Recognition of a Gordonia Knr4/Smi1-like protein by a minibinder

A tyrosine on a surface loop was the landmark of this site on a Knr4/Smi1-like domain-containing protein from Gordonia sp. The site also took in two methionines, a glycine-rich loop, an acidic helix and the valine that ended the target sequence. The binder was a largely helical protein of 93 residues. All structures and outcomes described here were computed, and none was measured in a laboratory.

Target sequence: MEAFQSEGLTPWTALQVQELAAHVDHTLPADLVRFLTEQGSGYVSMRVVPGTSGNGMVGAFCSFQEIVDRFGADYEWVPPGYLAFAYGAGGRLCVELGSETTSRIHWADFDLGEELGLEASDTSEAIMELLFDSLEEFMADFGNWPIV

Starting binder: SIEEQIIRVAETALEKGYKINVEKVKEFLREIAKRYAEVGFDLEVADRIVEAIKERKKKIKPPKPRKRTFDLITVLKHVEWQLKQLLEAKRAQ

Folding the sequences together gives this model.
Amino acid sequence: MEAFQSEGLTPWTALQVQELAAHVDHTLPADLVRFLTEQGSGYVSMRVVPGTSGNGMVGAFCSFQEIVDRFGADYEWVPPGYLAFAYGAGGRLCVELGSETTSRIHWADFDLGEELGLEASDTSEAIMELLFDSLEEFMADFGNWPIV
Amino acid sequence: SIEEQIIRVAETALEKGYKINVEKVKEFLREIAKRYAEVGFDLEVADRIVEAIKERKKKIKPPKPRKRTFDLITVLKHVEWQLKQLLEAKRAQ
Repeated sequence: MEAFQSEGLTPWTALQVQELAAHVDHTLPADLVRFLTEQGSGYVSMRVVPGTSGNGMVGAFCSFQEIVDRFGADYEWVPPGYLAFAYGAGGRLCVELGSETTSRIHWADFDLGEELGLEASDTSEAIMELLFDSLEEFMADFGNWPIV
Repeated sequence: SIEEQIIRVAETALEKGYKINVEKVKEFLREIAKRYAEVGFDLEVADRIVEAIKERKKKIKPPKPRKRTFDLITVLKHVEWQLKQLLEAKRAQ
């Protein structure tokens, strides 16, 4: 089983992490903070999200600015309590907020959102599919997702 | 090839019933081609991709047409990153 390689990502500064926490009005889980400051944002090999009904792909970990711009921008389908942090196509990879230590990882399935008839301003827990109980489990598995 | 990858992604989206904004995709592909011709992604490649997508739009009759447009531009930004890596590797030689 091949672990994810993060060469080329740009680590976040402590100030950016602090500003993100203020922006989302939540305590960020410690594992997310560690990921952002030790790995960070940028492009990675585009991969197919496993086990979903949609055309989901992930190829980028969002910069702070992308999160701020997207977190209220095109589609508000991701409900409160989640933070979208990675993307490519067909949805958003999100961390569940609320834990101080562990980030549960969900796929926000935008294909399913369309099938449910969501309007652009709707939010829905129904599109949120739990994929991993922690960011560590996600990182250990991500390298095994089929490359596009 | 990158050309084949783009066409496959577009084809899959069309088979799932998504719309594709071909004019916006064409514009973006041609801008990429201006910058990455040195590594083989030139205007001829860009135009071939556009024609392939148009051909697939005519042929594919999805069982469940969708009202949403597939965001192929985001995929193309990732392709541009791949081309940038190739160009940097070539120039480092």

At the start, the landmark Tyr43 lay against His78 and Trp81 of the binder's fourth helix, while Thr74 of that helix rested on target Tyr87. The binder's first helix reached target Asn55, Met57 and Val148. A basic binder loop, from Lys64 to Arg68, faced the target's Glu114 and Glu115. Every swap below was made in the binder, and each mutant was compared with the baseline, the best design up to that point.

The first mutant combined Q5F and R68K, and the change was predicted to hurt binding. Binder Gln5 had touched target Val148 and hydrogen-bonded to its backbone, and Arg68 had lain against target Trp77 and Glu114. Phenylalanine cannot supply that hydrogen bond, and lysine lacks arginine's flat guanidinium group. Either loss may have mattered, but the mutant could not be placed reliably on the target, and it was set aside.

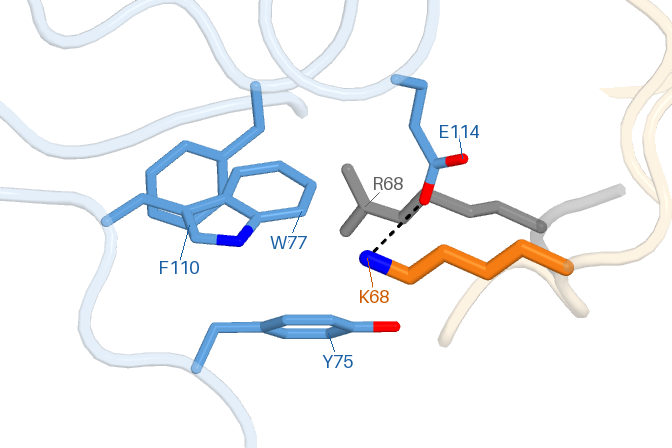
The R68K swap near target Tyr75, Trp77, Phe110 and Glu114, with the old side chain in gray, the new one in orange and target residues in blue. Throughout, dashed lines are the polar contacts of just the one model drawn; only those that persist from model to model count as bonds in the text.

Judged against the baseline, the F70T mutant had a firmer predicted hold on the target. Binder Phe70, in the loop before the fourth helix, had rested on target Ala89, whereas threonine made no lasting contact. Its neighbor Asp71 moved onto Ala89 and hydrogen-bonded to the backbone of target Gly90. In this pose, the smaller side chain may have let the loop settle differently. This mutant became the baseline.

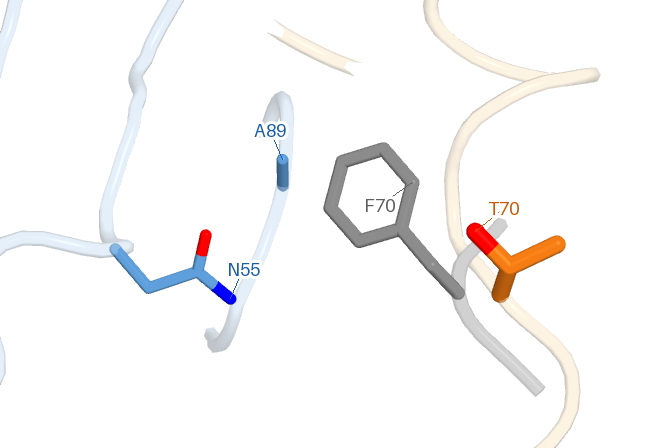
The F70T swap beside target Asn55 and Ala89.

With K58A and T74P together, predicted binding got much worse. Binder Lys58, in the third helix, had made no regular contact with the target, while Thr74 had leaned on Tyr87. Alanine removed a charge and proline restricted the backbone, but with no dependable pose for the mutant, the cause could not be traced. The baseline stood.

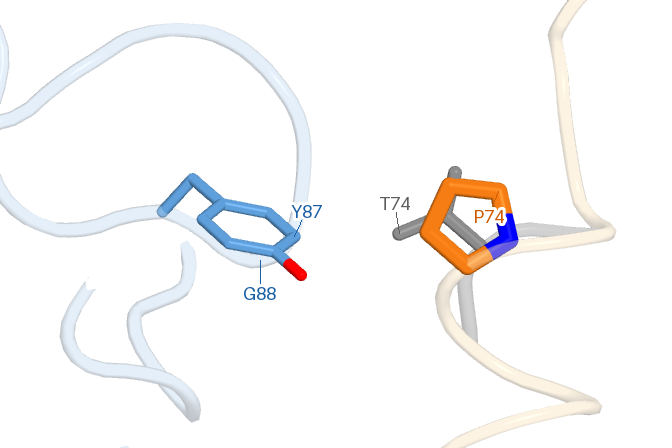
The T74P swap near target Tyr87 and Gly88, with the mutant laid onto the earlier design's pose.

Computationally, the binder carrying T74P and H78F bound far more favorably than the baseline. Where threonine had touched only target Tyr87, Pro74 also met Met46, Gly59 and Ala60. Phe78 gave up the histidine's hydrogen bonds to the target backbone and its contact with Met46, and lay along Tyr43, Val44 and Ser45. The whole pose shifted: binder Val9 left Met57 for Met46 and Val148, and Thr12 reached Val148 as Gln5 withdrew.

Two nonpolar rings plausibly suited this largely hydrophobic surface, and proline is often tolerated near the start of a helix. Since T74P had also appeared in the preceding mutant, its effect may have depended on its partner, and neither swap could be credited alone. Both were carried forward.

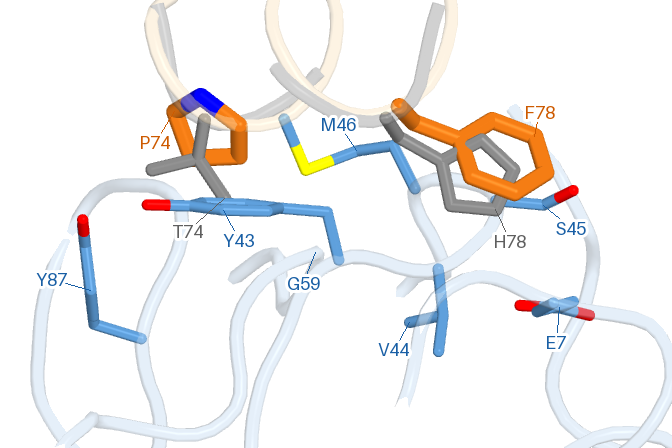
The H78F and T74P swaps among target Tyr43, Val44, Ser45, Met46 and Tyr87, with the old binder laid onto the new pose.

In the R66K mutant, the modelled hold on the target was essentially unchanged. Binder Arg66 had formed salt bridges with target Asp111 and Glu115. Lysine kept the bridge to Asp111 and lost the other, while binder Arg68 gained one to target Glu76. Keeping a positive charge here seemed to suffice, and the baseline retained arginine.

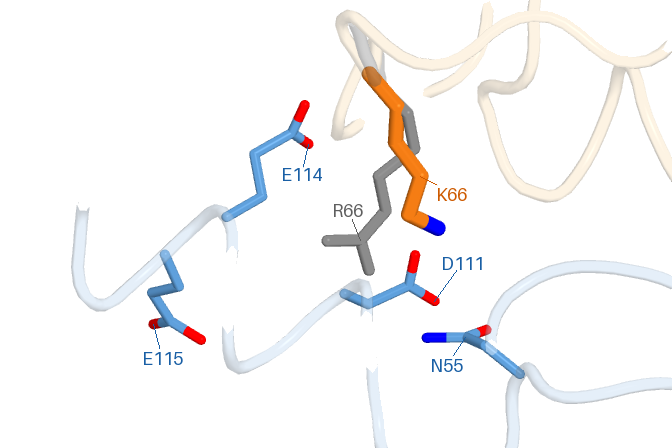
The R66K swap facing target Asp111, Glu114 and Glu115.

The paired change R68H and W81Y was predicted to be neutral for binding. Binder Arg68 had touched target Phe110 and hydrogen-bonded to its backbone, whereas histidine lay against target Tyr75. Tyr81 covered target Glu7 and Gly8 as the tryptophan had. The loop apparently could trade one contact for another, and a smaller aromatic ring could serve at position 81. Neither swap was kept.

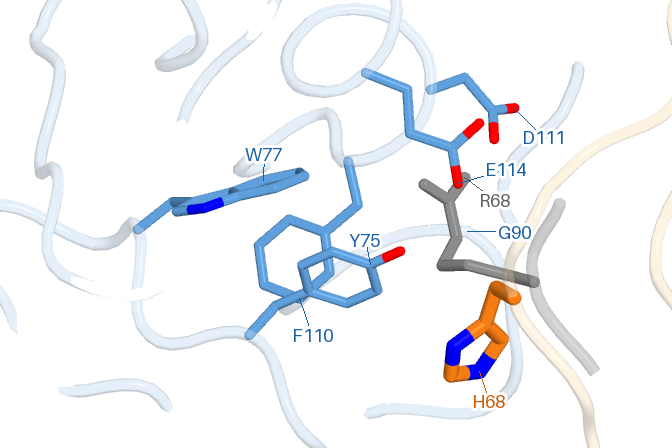
The R68H swap among target Tyr75, Trp77, Phe110 and Glu114.

Against the same baseline, the mutant with T70F and W81K had a firmer computed hold. The restored Phe70 replaced a threonine that had no persistent partner, and it now reached target Met46 and Met57 as well as Ala89. Lys81 exchanged the tryptophan's packing on target Glu7 and Gly8 for a hydrogen bond to the Glu7 backbone. Binder Pro74 moved from Met46, Gly59 and Ala60 to Tyr43, Lys16 gained a backbone hydrogen bond to target Asn55, and Arg68 paired with Glu76.

Removing Phe70 had been favored earlier, when its only partner was Ala89. The shifted pose may have given the ring a better seat, since flexible methionine side chains fit well around aromatic rings, although W81K could also have contributed. Both swaps entered the baseline.

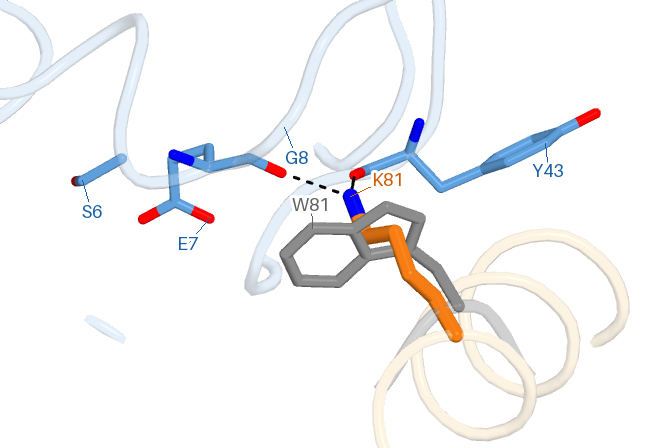
The W81K swap near target Ser6, Glu7, Gly8 and Tyr43.

When K67R and K77E were introduced, predicted binding got worse. Arg67 preserved the lysine's packing and backbone hydrogen bond with target Glu114 and added a salt bridge to it. Glu77, in the binder's fourth helix, still touched target Tyr43 but lost the hydrogen bond that Lys77 had made to it. That loss, or the reversed charge near an acidic target, may have outweighed the new bridge, though the swaps were not separated. Both were dropped.

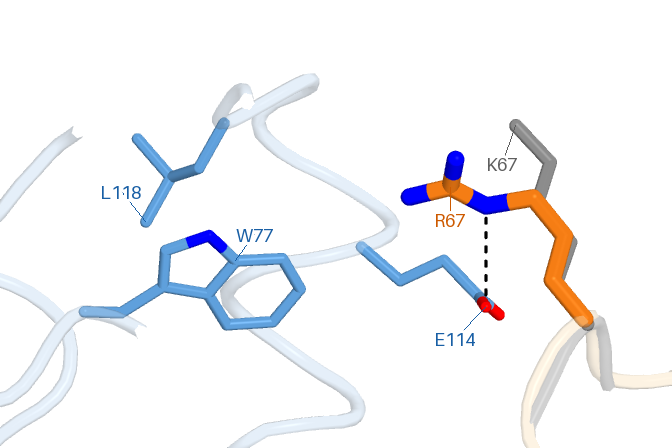
The K67R swap beside target Trp77, Glu114 and Leu118.

In the calculation, the binder carrying K26E and V75A bound comparably to the baseline. Position 26, in the binder's second helix, had no regular target partner with either charge, and position 75 only grazed target Met46 as either valine or alanine. Little interface was at stake, and the baseline remained.

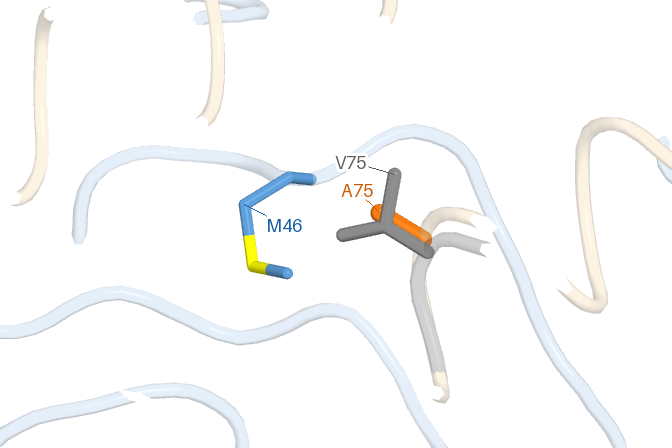
The V75A swap near target Met46.

In the I73T mutant, the predicted hold was again unchanged. Neither isoleucine nor the more polar threonine engaged the target from this position in the fourth helix. The adjacent Pro74 regained target Gly59 and Ala60 with no evident benefit, and the swap was not adopted.

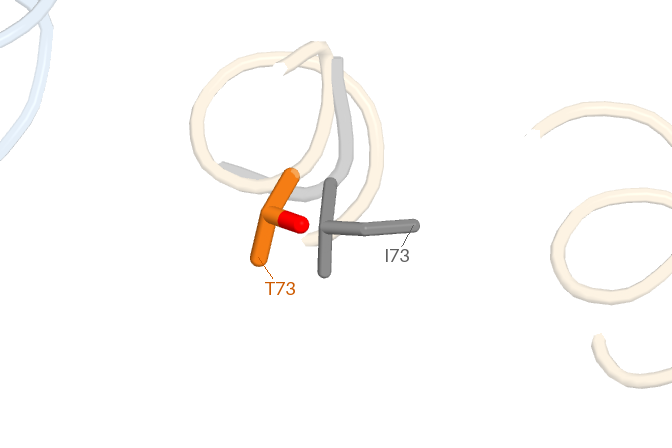
The I73T swap, with no target residue close enough to be drawn.

The combined change D71N and F78W was predicted to hurt binding severely. Binder Asp71 by now had no stable target contact, and asparagine merely brushed Tyr87 and Gly88. Trp78 stayed on target Tyr43 and Val44 and formed a hydrogen bond to Glu7, but lost Ser45. The backbone bond between binder Lys16 and target Asn55 also disappeared. The larger indole may have fitted poorly where the phenyl ring had lain, although an effect of D71N on the loop could not be excluded. The mutant was discarded.

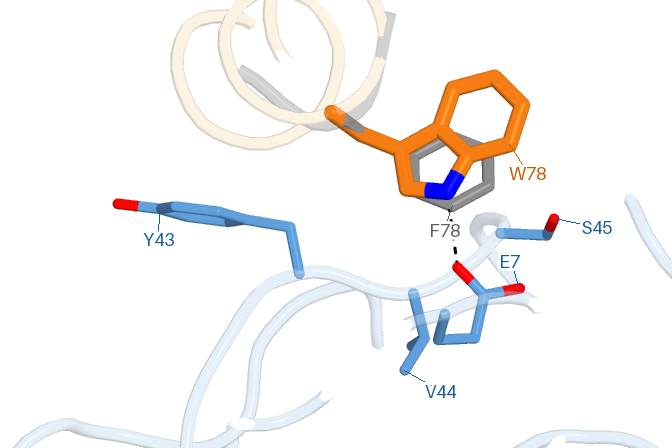
The F78W swap against target Glu7, Tyr43, Val44 and Ser45.

Relative to the baseline, the mutant with E15K and F28Q had a modelled hold that was neither firmer nor looser. These positions, in the binder's first and second helices, made no sustained target contact before or after, which probably explained their tolerance of such different chemistry. Pro74 picked up target Ala60, but the baseline stayed as it was.

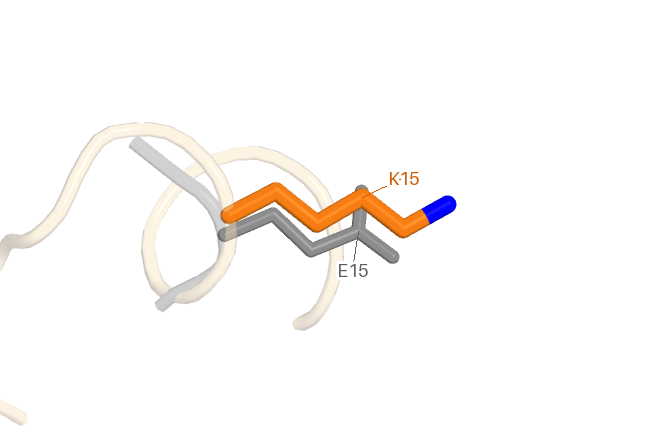
The E15K swap, with no target residue near enough to appear.

With F70L alone, predicted binding got far worse. Binder Phe70 had spanned target Met46, Met57 and Ala89, while leucine reached only Ala89. The binder also lost the Lys16 backbone bond to target Asn55 and the Arg68 salt bridge to Glu76. This single swap showed how much position 70 mattered in the shifted pose. Hydrophobic character was apparently not enough, and the ring's breadth and reach seemed necessary to engage the methionines. Phenylalanine was retained.

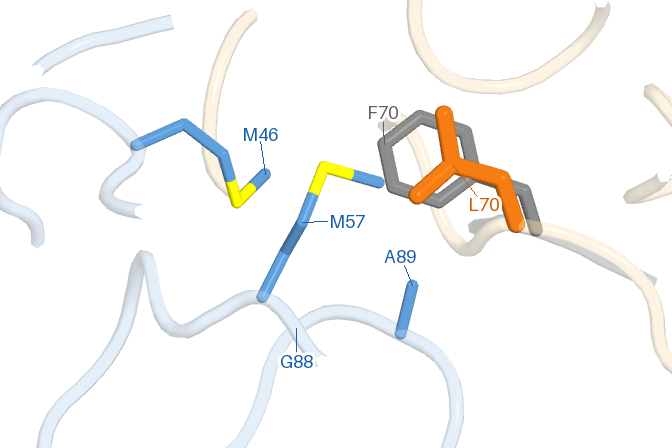
The F70L swap among target Met46, Met57, Gly88 and Ala89.

Computationally, the binder carrying only K26E bound much as the baseline did. Neither side chain held on to the target, in agreement with the earlier mutant that shared this swap. Lys26 was left in place.

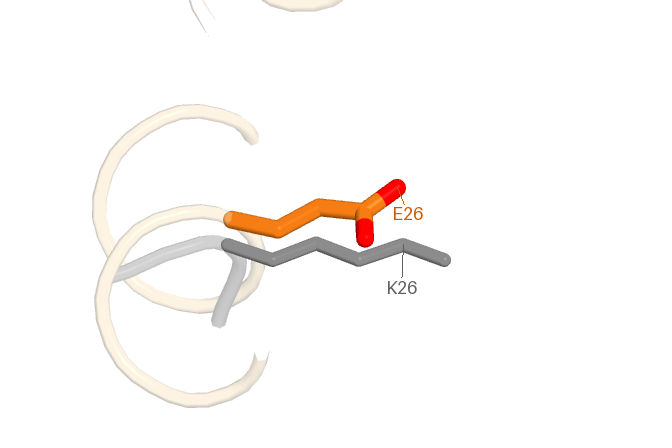
The K26E swap, with no target residue within drawing range.

In the K34E mutant, the expected hold on the target was unchanged. This second-helix position made no consistent contact with either charge. The backbone bond from binder Lys16 to target Asn55 vanished here too, so its loss alone was unlikely to explain the large declines in other mutants. The swap was not kept.

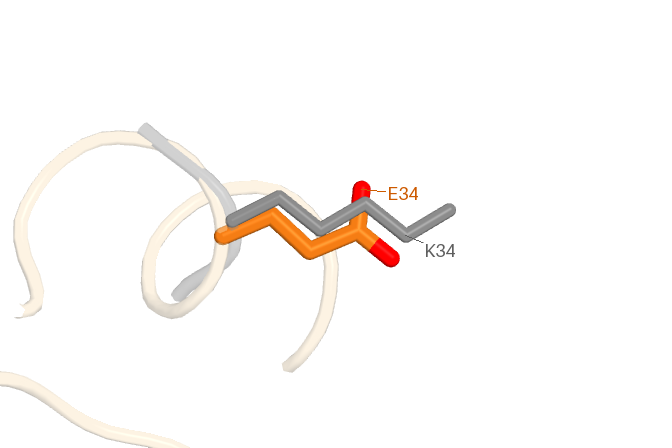
The K34E swap, with no target residue close enough to be shown.

The double change V9L and V75F was predicted to hurt binding greatly. Leu9 touched target Met46 and Val148 as the valine had, and Phe75, like its predecessor, only skimmed Met46. Elsewhere, binder Arg8 lost its packing on Val148, Arg66 its salt bridge to Asp111, and Lys16 its backbone bond to Asn55, while Lys64 gained packing on Glu115. Contacts at the swapped positions did not explain the result, but added bulk near Met46 may have nudged the binder out of register. The baseline held.

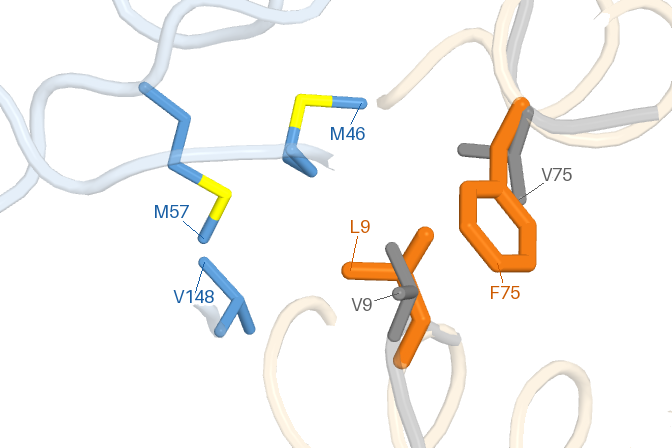
The V9L and V75F swaps near target Met46, Met57 and Val148.

Compared with the baseline, the mutant with R8L and V9F had a far looser predicted hold. Binder Arg8 had lain on target Val148 and hydrogen-bonded to its backbone, which a leucine side chain cannot do. Phenylalanine put a much larger group where Val9 had fitted against Met46 and Val148. Lost hydrogen bonding and crowding were both plausible causes, but no trustworthy pose emerged, and neither swap was taken up.

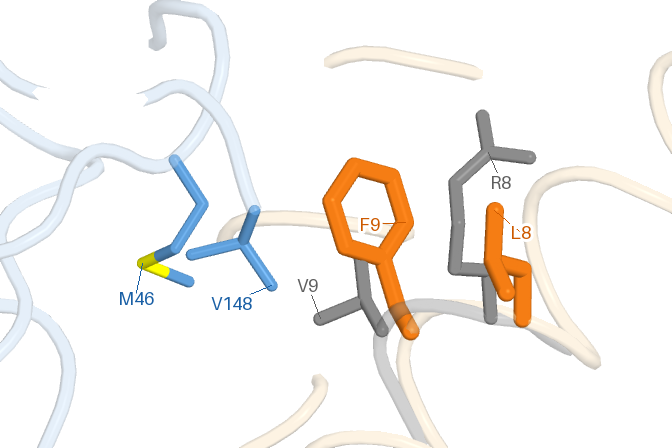
The V9F and R8L swaps beside target Met46 and Val148.

The best design overall was therefore the baseline reached with T70F and W81K. With Phe70 restored, it differed from the start only by T74P, H78F and W81K. Its predicted binding was far better than that of the starting binder, and its interface was modelled with confidence.

Final binder: SIEEQIIRVAETALEKGYKINVEKVKEFLREIAKRYAEVGFDLEVADRIVEAIKERKKKIKPPKPRKRTFDLIPVLKFVEKQLKQLLEAKRAQ

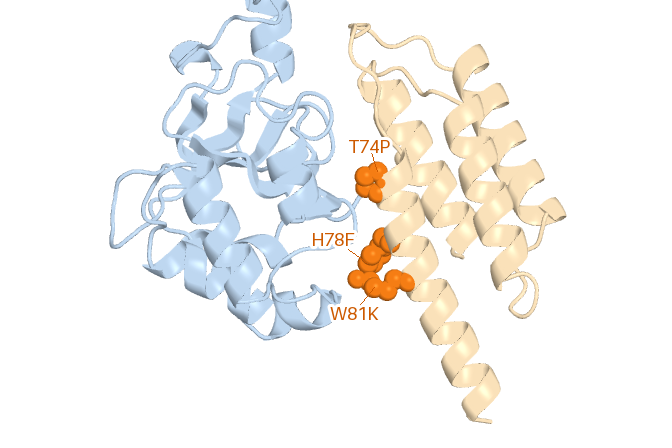
The whole final complex, with the target in pale blue, the binder in pale orange and the side chains that differ from the start as orange spheres.

For this target, the predictions favored a closely fitted nonpolar center: binder Phe70 across target Met46, Met57 and Ala89, Pro74 against Tyr43 and Tyr87, and Phe78 along Tyr43, Val44 and Ser45. On the binder's first helix, they favored a compact Val9 against Met46 and Val148, with Arg8 able to hydrogen-bond to the Val148 backbone. Around this center, the preferred design used Lys77 and Lys81 as hydrogen-bond donors to target Tyr43 and the Glu7 backbone, and set Tyr18 and the basic loop from Lys64 to Arg68 against the acidic patch of Asp111, Glu114 and Glu115.

The clearest swap to avoid was leucine at binder position 70. Tryptophan at 78, glutamate at 77, leucine at 8 and larger side chains at 9 or 75 were also suspect, though each was tested only alongside another swap. Changes at positions 15, 26, 28, 34 and 73, which made no lasting target contact, offered no predicted gain.